# Mutations in an antibody Fv modelled against a LexA family protein

The target is a LexA family protein from Pseudomonadota.

Target sequence: MTYGLTARQHHCLSSIRDHVERTGVPPSYDELCVALDVASKATVHRLIKALEERGHITRLVHHARSIALVDQAASSVNERVVA

Starting Fv, numbered sequentially along each chain: VH: QVQLQESGPGLVKPSETLSLTCTVSGGSISSSLSKWGWIRQPPGKGLEWIGSIYLGGRTFYNPSLKSRVTISVDTSKNQFSLKMNSMTAADTAVYYCAREESTSGGGSGNYIIKYFGYWGQGTLVTVSS VL: QSALTQPPSVSGAPGQRVAISCTGSSANIGGGDYVHWYQQLPRTAPKLLIYGNSNRPSGVPDRFSGSQSGTSASLVITGLQPEDEADYFCQSFNDETGEKVFGTGTKVTVL

Co-folded model of the target and the binder:
Amino acid sequence: MTYGLTARQHHCLSSIRDHVERTGVPPSYDELCVALDVASKATVHRLIKALEERGHITRLVHHARSIALVDQAASSVNERVVA
Amino acid sequence: QVQLQESGPGLVKPSETLSLTCTVSGGSISSSLSKWGWIRQPPGKGLEWIGSIYLGGRTFYNPSLKSRVTISVDTSKNQFSLKMNSMTAADTAVYYCAREESTSGGGSGNYIIKYFGYWGQGTLVTVSS
Amino acid sequence: QSALTQPPSVSGAPGQRVAISCTGSSANIGGGDYVHWYQQLPRTAPKLLIYGNSNRPSGVPDRFSGSQSGTSASLVITGLQPEDEADYFCQSFNDETGEKVFGTGTKVTVL
Repeated sequence: MTYGLTARQHHCLSSIRDHVERTGVPPSYDELCVALDVASKATVHRLIKALEERGHITRLVHHARSIALVDQAASSVNERVVA
Repeated sequence: QVQLQESGPGLVKPSETLSLTCTVSGGSISSSLSKWGWIRQPPGKGLEWIGSIYLGGRTFYNPSLKSRVTISVDTSKNQFSLKMNSMTAADTAVYYCAREESTSGGGSGNYIIKYFGYWGQGTLVTVSS
Repeated sequence: QSALTQPPSVSGAPGQRVAISCTGSSANIGGGDYVHWYQQLPRTAPKLLIYGNSNRPSGVPDRFSGSQSGTSASLVITGLQPEDEADYFCQSFNDETGEKVFGTGTKVTVL
């Protein structure tokens, strides 16, 4: 089983990176709904949980902008491909 | 107040590429809770969504048109644009640009409601030789 | 691929009530996606009339109301006025395709 990202998870992560690059802060869940063109925050929550489990982000409890990209630039350590 | 204005040629020859620009005034195109869309209406007929663009350049297209449509944004000019290849007589329509709004909905704010809140006046594009 | 279905026309006398149906599927309205309504006066751009099934933007008279149930939505005009003669379009989102889908349009005629 691969540990890689699904297409939708990849789109979610790239949307987070783009938002941080453009604005200096992570997107809110509302902004991610708009960015991913999904209506329900439940969908975003599932994607964010999957990205957190794979080490691409962390979550700051009780923050309006609770998503944080993993500080380590060596993301290859956190993204393992198992053939 | 946000205003949108379409610009571009009113006449396009068959097989050529349509190029339209929408100029946004009274607000910034760089909103993180808005998308910018193109909608068309053939004379005497209904509305068809062509596509939308989000902050950062991410695009969303009508599947039936995707192969020949490109939407782009120029934030320095506060504009977004439509290119549509291989025009035919069936593409004769009034073309509108619009701002897709977002607001929270549902009992606890669990949903994002998205709709076209602001429309340009429209520009007629005729495909004829 | 599929538009939301609306009757081609409805009519009423001034002061009467008319209703416009908007029928979708489990992929759009039936999937919990919100329905929006646009009014298009002759030779003008569409204008937002109702958003999120039942919300009126500022400046829209309260004789316009919207509702949604199952795979369908409805726009009701009470106290019909001559200026309400226009085309009306519903719109929803197809969650499976990502498509913004408009209804086929309804012409309201004031008799």

All structures and binding effects here are model predictions, and experiments could show otherwise.

## The heavy and light CDR3 loops

Heavy N110D is predicted to impair binding. In the parent sequence, this CDR-H3 residue forms a backbone-to-backbone hydrogen bond with target K41, whereas the mutant cannot be placed reliably on the target. Aspartate could make the same bond, so the contact does not explain the loss.

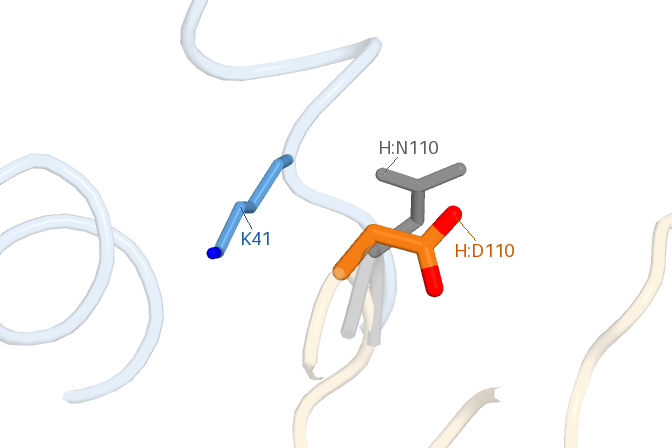
Heavy N110D beside target K41, with the old side chain in gray, the new one in orange and target residues in blue. The close-ups each come from a single predicted structure, whose polar contacts are dashed; the description keeps to bonds found in a majority of the models.

Light D95G, in CDR-L3, is also predicted to be deleterious. Light D95 has no stable target contact, yet the mutant's binding mode is uncertain. An indirect effect, such as added loop flexibility, is possible.

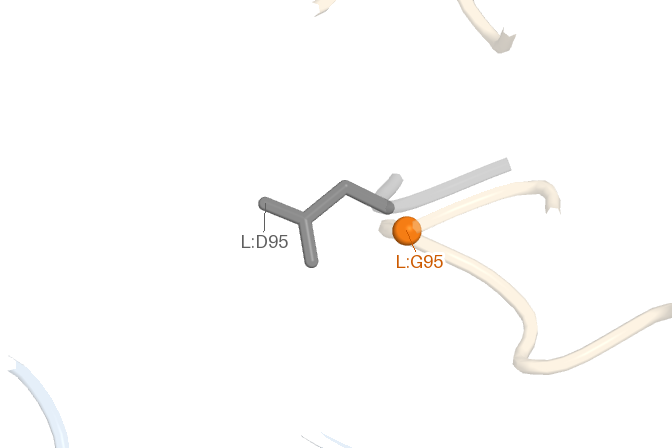
Light D95G, with no target residue near enough to be drawn.

For heavy S104E, the predicted effect is deleterious. The CDR-H3 serine hydrogen-bonds to target D30, and the glutamate mutant has no well-defined complex. Replacing a small hydroxyl with a carboxylate beside an acidic residue probably introduces repulsion. The starting design remains the parent sequence.

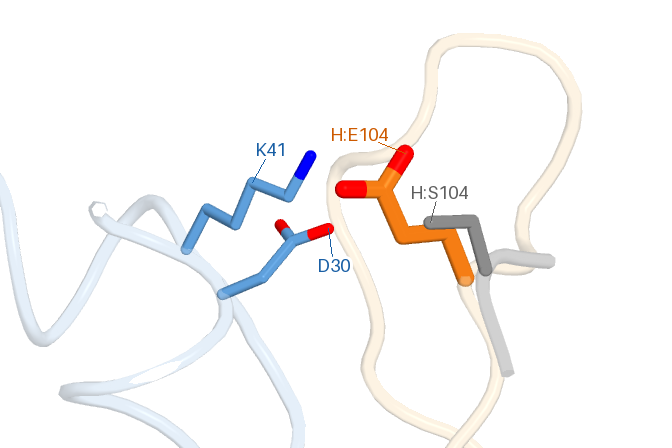
Heavy S104E overlaid on the parent's pose, with target D30 and K41.

## CDR-H2 and the target helices

Heavy Y54H/R58N is predicted to improve binding and becomes the parent sequence. Heavy H54 rests against target V34 and A35, as the tyrosine did. Heavy R58 touched and hydrogen-bonded to target H11, while the shorter asparagine bonds to target S15 and the backbone of A35.

Nearby, heavy S32 trades its hydrogen bond to target E31 for bonds to H19 and R22. Heavy F60 gains contact with target L36, and heavy K35 loses its packing against target V34. Smaller side chains may let CDR-H2 settle more closely against the helices, although neither mutation can be credited alone.

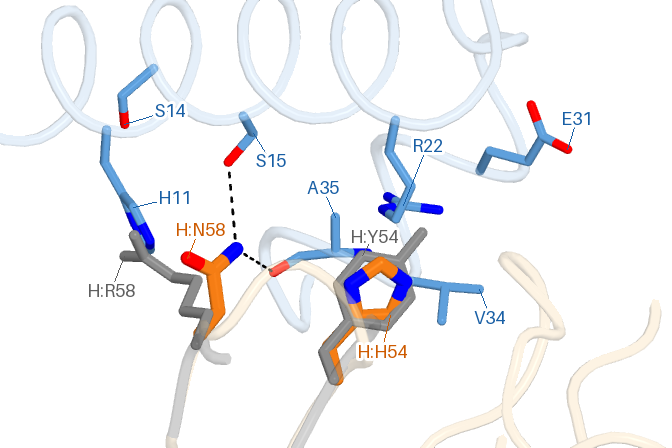
Heavy Y54H/R58N with target H11, S15, V34 and A35.

## Around target D37, R22 and K41

Light F93I is predicted to impair binding severely. The CDR-L3 phenylalanine lies against target D37, and the isoleucine mutant yields no dependable model of the complex. A shorter, branched side chain may be unable to cover the same part of the target loop.

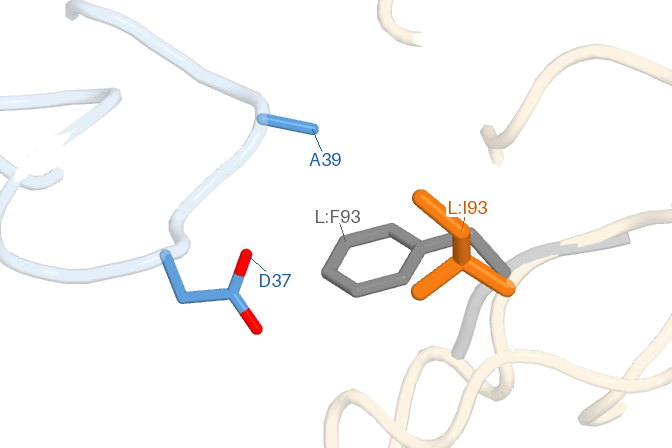
Light F93I overlaid on the parent's pose, with target D37 and A39.

A strongly deleterious effect is predicted for heavy G56R. This CDR-H2 glycine only grazes target D18 and R22, and the mutant's placement is uncertain. Arginine may be too bulky here or be repelled by target R22, or the loop may need glycine's backbone freedom.

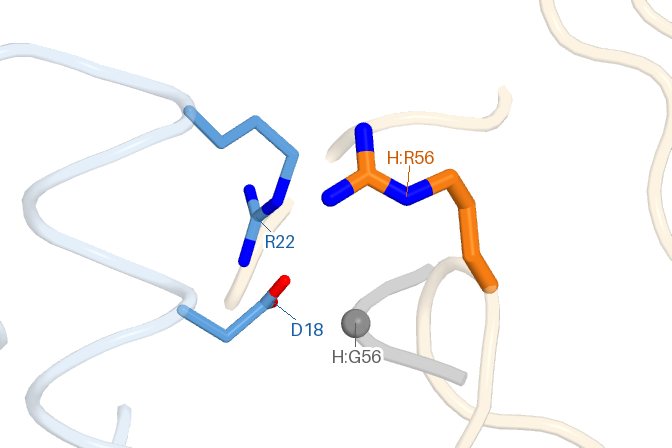
Heavy G56R overlaid on the parent's pose, with target D18 and R22.

In the current parent sequence, heavy N110D is predicted to be neutral and is not retained. The backbone hydrogen bond to target K41 persists, as suits a contact that needs no particular side chain. The earlier penalty therefore appears to depend on the surrounding sequence.

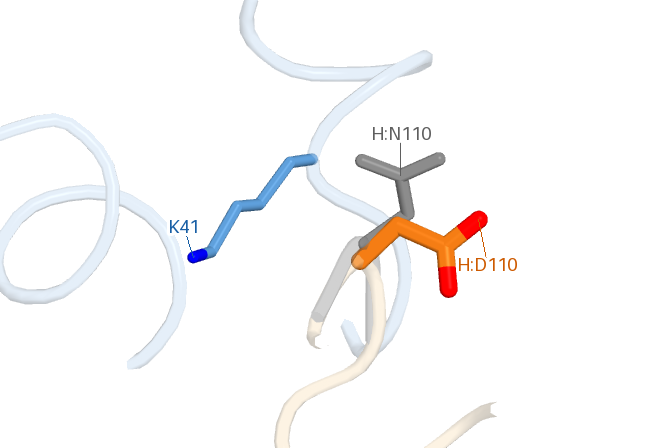
Heavy N110D beside target K41.

Heavy K35A/G56E is predicted to be strongly deleterious, and no reliable complex emerges. In CDR-H1, heavy K35 packs and forms a salt bridge with target D37 and hydrogen-bonds to the target V34 backbone. Alanine can form neither polar interaction, while glutamate at heavy 56 adds bulk and negative charge near target D18. Either mutation could be responsible.

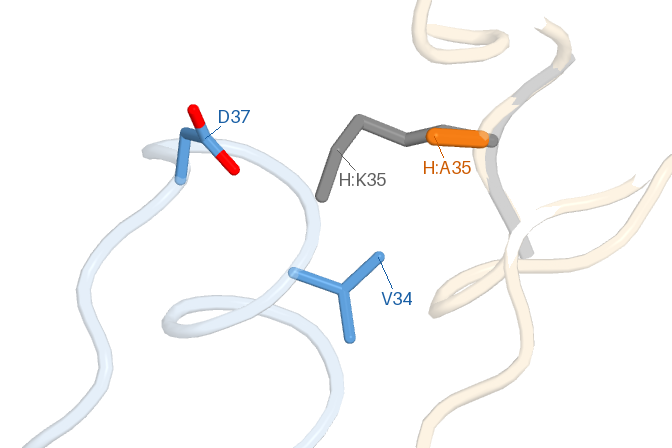
Heavy K35A overlaid on the parent's pose, with target V34 and D37.

## The target loop from D37 to S40

Heavy I112Y/light F93R is predicted to be neutral, leaving the parent sequence unchanged. The CDR-H3 tyrosine keeps the isoleucine's packing against target D30 and C33 and its backbone bond to A39. It adds a hydrogen bond to target D30 and extends across A39, S40 and K41. Light R93 replaces ring packing on target D37 with a salt bridge and a hydrogen bond to that residue's backbone.

Heavy K114 also gains bonds to the backbone of target C33 and V38, while heavy S32 loses its bond to target H19. The new polar contacts may only repay the cost of shedding water, or the two mutations may offset each other.

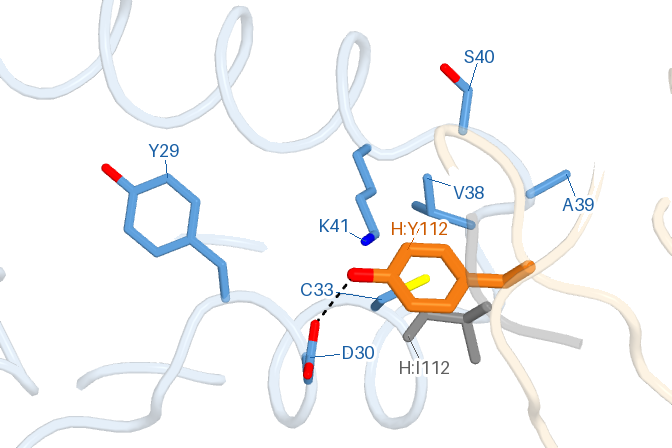
Heavy I112Y with target D30, C33, A39, S40 and K41.

Heavy N58Q/I112N is predicted to impair binding greatly, with no well-defined binding mode. The longer glutamine may misalign the amide that bonded to target S15 and A35. Asparagine at heavy 112 removes much of the nonpolar surface that met target D30 and C33. The two effects cannot be separated.

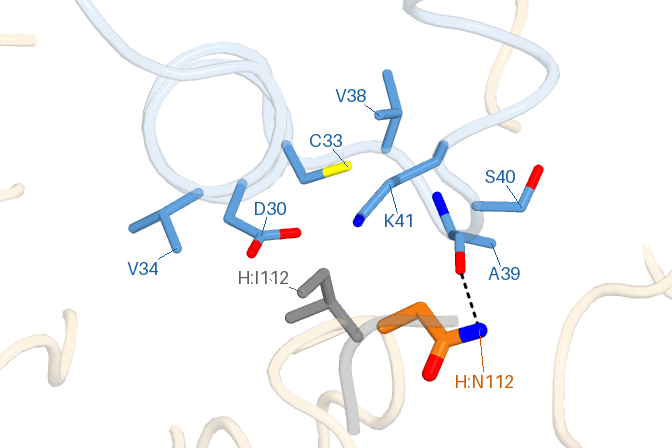
Heavy I112N with target D30, C33 and the stretch from V38 to K41.

Light K100R is predicted to be beneficial and is carried forward. Both residues form a salt bridge from CDR-L3 to target D37, but arginine's broad guanidinium group may engage the carboxylate more favorably. The new contacts appear elsewhere: heavy K35 again packs against target V34, heavy S104 hydrogen-bonds to target K41, and heavy I112 touches that same lysine.

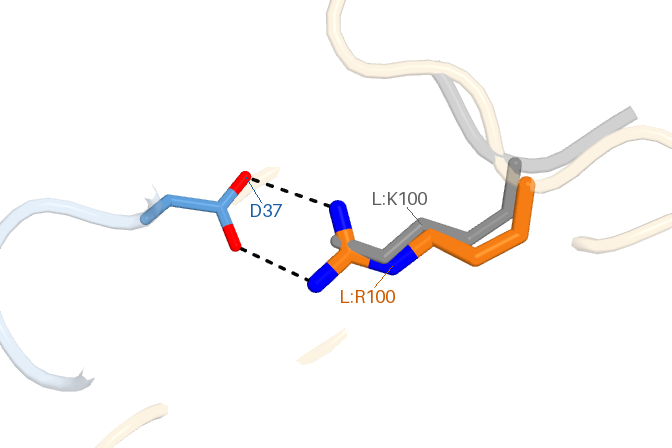
Light K100R with target D37.

## CDR-H2 and neighboring CDR3 positions

The predicted effect of heavy H54L is neutral, and histidine is kept. Leucine covers target V34 and A35 as the ring did, suggesting that this nonpolar patch does not require an aromatic partner. Heavy N58 loses its bond to target S15, and packing lapses between heavy K35 and target D37 and between heavy F60 and target L36, all without a clear net cost.

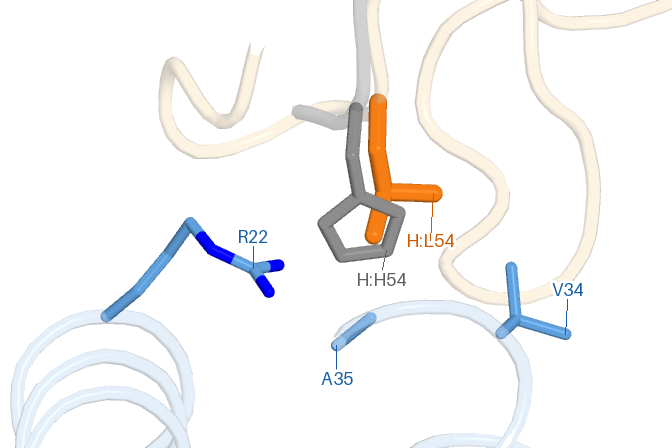
Heavy H54L with target R22, V34 and A35.

Heavy G56S/light R100E is predicted to be highly deleterious, and its position on the target is unresolved. The charge reversal replaces the salt bridge to target D37 with likely repulsion. Serine may also disturb the glycine site near target D18 and R22, so the loss cannot be assigned to charge alone.

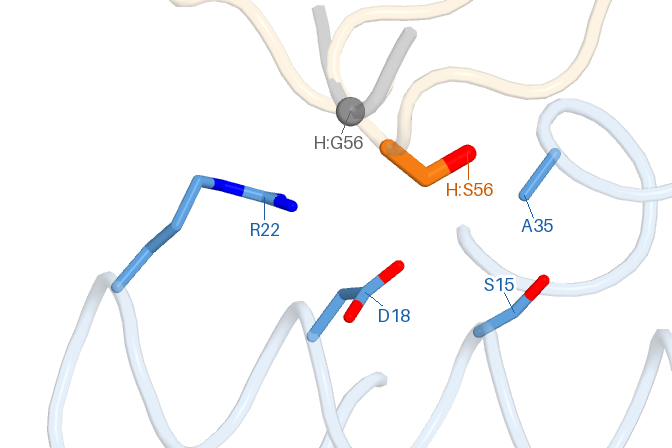
Heavy G56S with target S15, D18, R22 and A35.

Heavy F60R/light F93L is predicted to impair binding. The CDR-H2 arginine keeps contact with target D37 and adds a salt bridge, but gives up the phenylalanine's packing against target L36. Light F93 touched target D37 and A39, whereas leucine makes no lasting contact. Further positive charge at a well-paired aspartate apparently does not compensate for losing both rings.

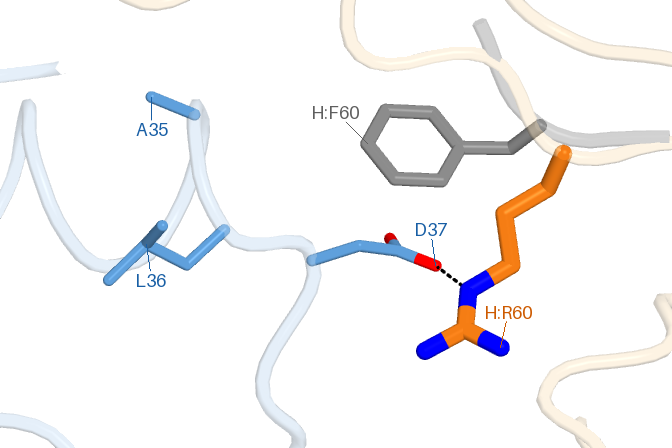
Heavy F60R with target A35, L36 and D37.

A beneficial effect is predicted for heavy L55V, which joins the parent sequence. The smaller valine still packs against target R22. Heavy I112 gains contact with target V38, while packing is lost between heavy K35 and target V34, heavy Y111 and target S40, and light F93 and target A39. These shifts do not readily account for the gain.

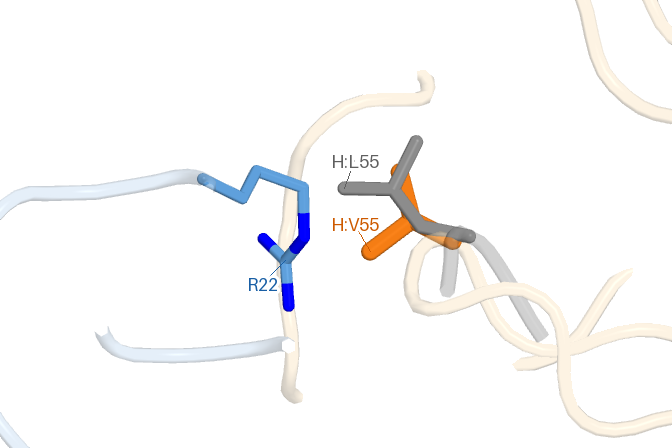
Heavy L55V with target R22.

Heavy H54N is predicted to be strongly deleterious. Asparagine only brushes target V34 and A35, which histidine covered. Heavy V55 also loses contact with target R22, and heavy N58 loses its bonds to target S15 and A35. Heavy K35 and light F93 regain packing, and heavy N110 gains a backbone bond to target S40, but these do not compensate. A small polar amide probably cannot seat CDR-H2 on this patch as tyrosine, histidine and leucine do.

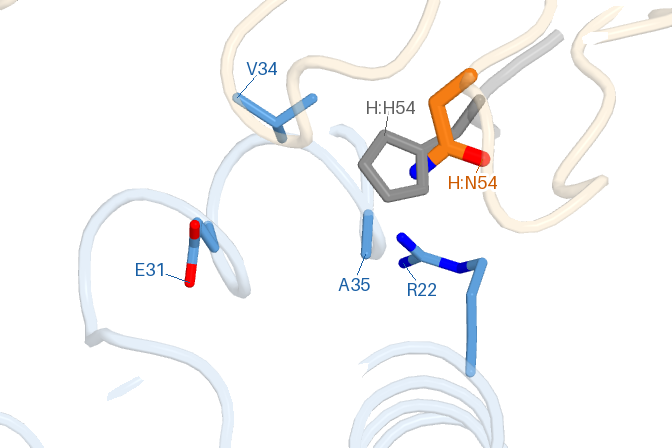
Heavy H54N with target R22, E31, V34 and A35.

Heavy N110D/light D95G is predicted to be neutral and is not adopted. Heavy D110 keeps the backbone bond to target K41, light 95 still has no stable target contact, and heavy I112 loses its packing against target V38. Each mutation was predicted to be deleterious in the starting design, so the revised interface may be more tolerant.

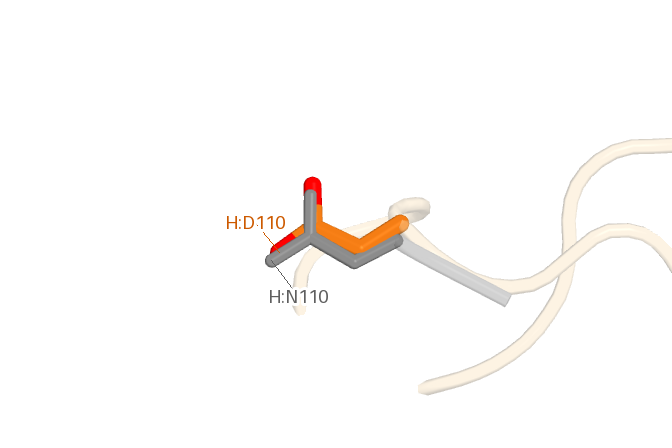
Heavy N110D, with no target residue drawn.

## What the target favors

The best design carries heavy Y54H/L55V/R58N and light K100R. It is predicted to bind far better than the starting design, and its interface is modelled with confidence.

Best design: VH: QVQLQESGPGLVKPSETLSLTCTVSGGSISSSLSKWGWIRQPPGKGLEWIGSIHVGGNTFYNPSLKSRVTISVDTSKNQFSLKMNSMTAADTAVYYCAREESTSGGGSGNYIIKYFGYWGQGTLVTVSS VL: QSALTQPPSVSGAPGQRVAISCTGSSANIGGGDYVHWYQQLPRTAPKLLIYGNSNRPSGVPDRFSGSQSGTSASLVITGLQPEDEADYFCQSFNDETGERVFGTGTKVTVL

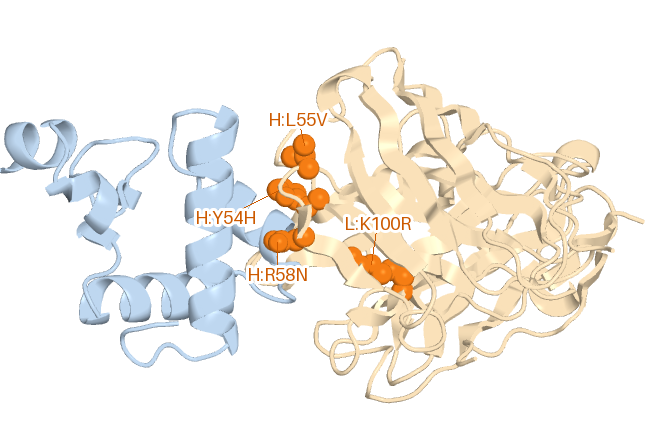
The whole final complex, with the target in pale blue, the binder in pale orange and side chains that differ from the start as orange spheres.

The predictions favor positive charge around target D37, supplied by heavy K35, heavy K114 and light 100, where arginine is preferred to lysine. They also favor keeping heavy F60 against target L36 and D37. Light F93 is worth retaining although its contacts fade in the best design: isoleucine is strongly disfavored there, and arginine is tolerated in a double mutant.

Along the target helices, the models prefer histidine or leucine at heavy 54 to cover V34 and A35, valine at heavy 55 against R22, and glycine at heavy 56. Asparagine at heavy 58, introduced together with heavy H54, bonds to target H11, S15 and A35. CDR-H3 holds target A39 and K41 through backbone hydrogen bonds, with a large, mostly nonpolar side chain at heavy 112 covering C33 and the adjoining loop.

The predictions argue against asparagine at heavy 54, arginine at heavy 56 and glutamate at heavy 104. Double mutants also caution against removing or reversing the charges paired with target D37, or placing a small polar residue at heavy 112. Added contacts alone do not ensure better predicted binding.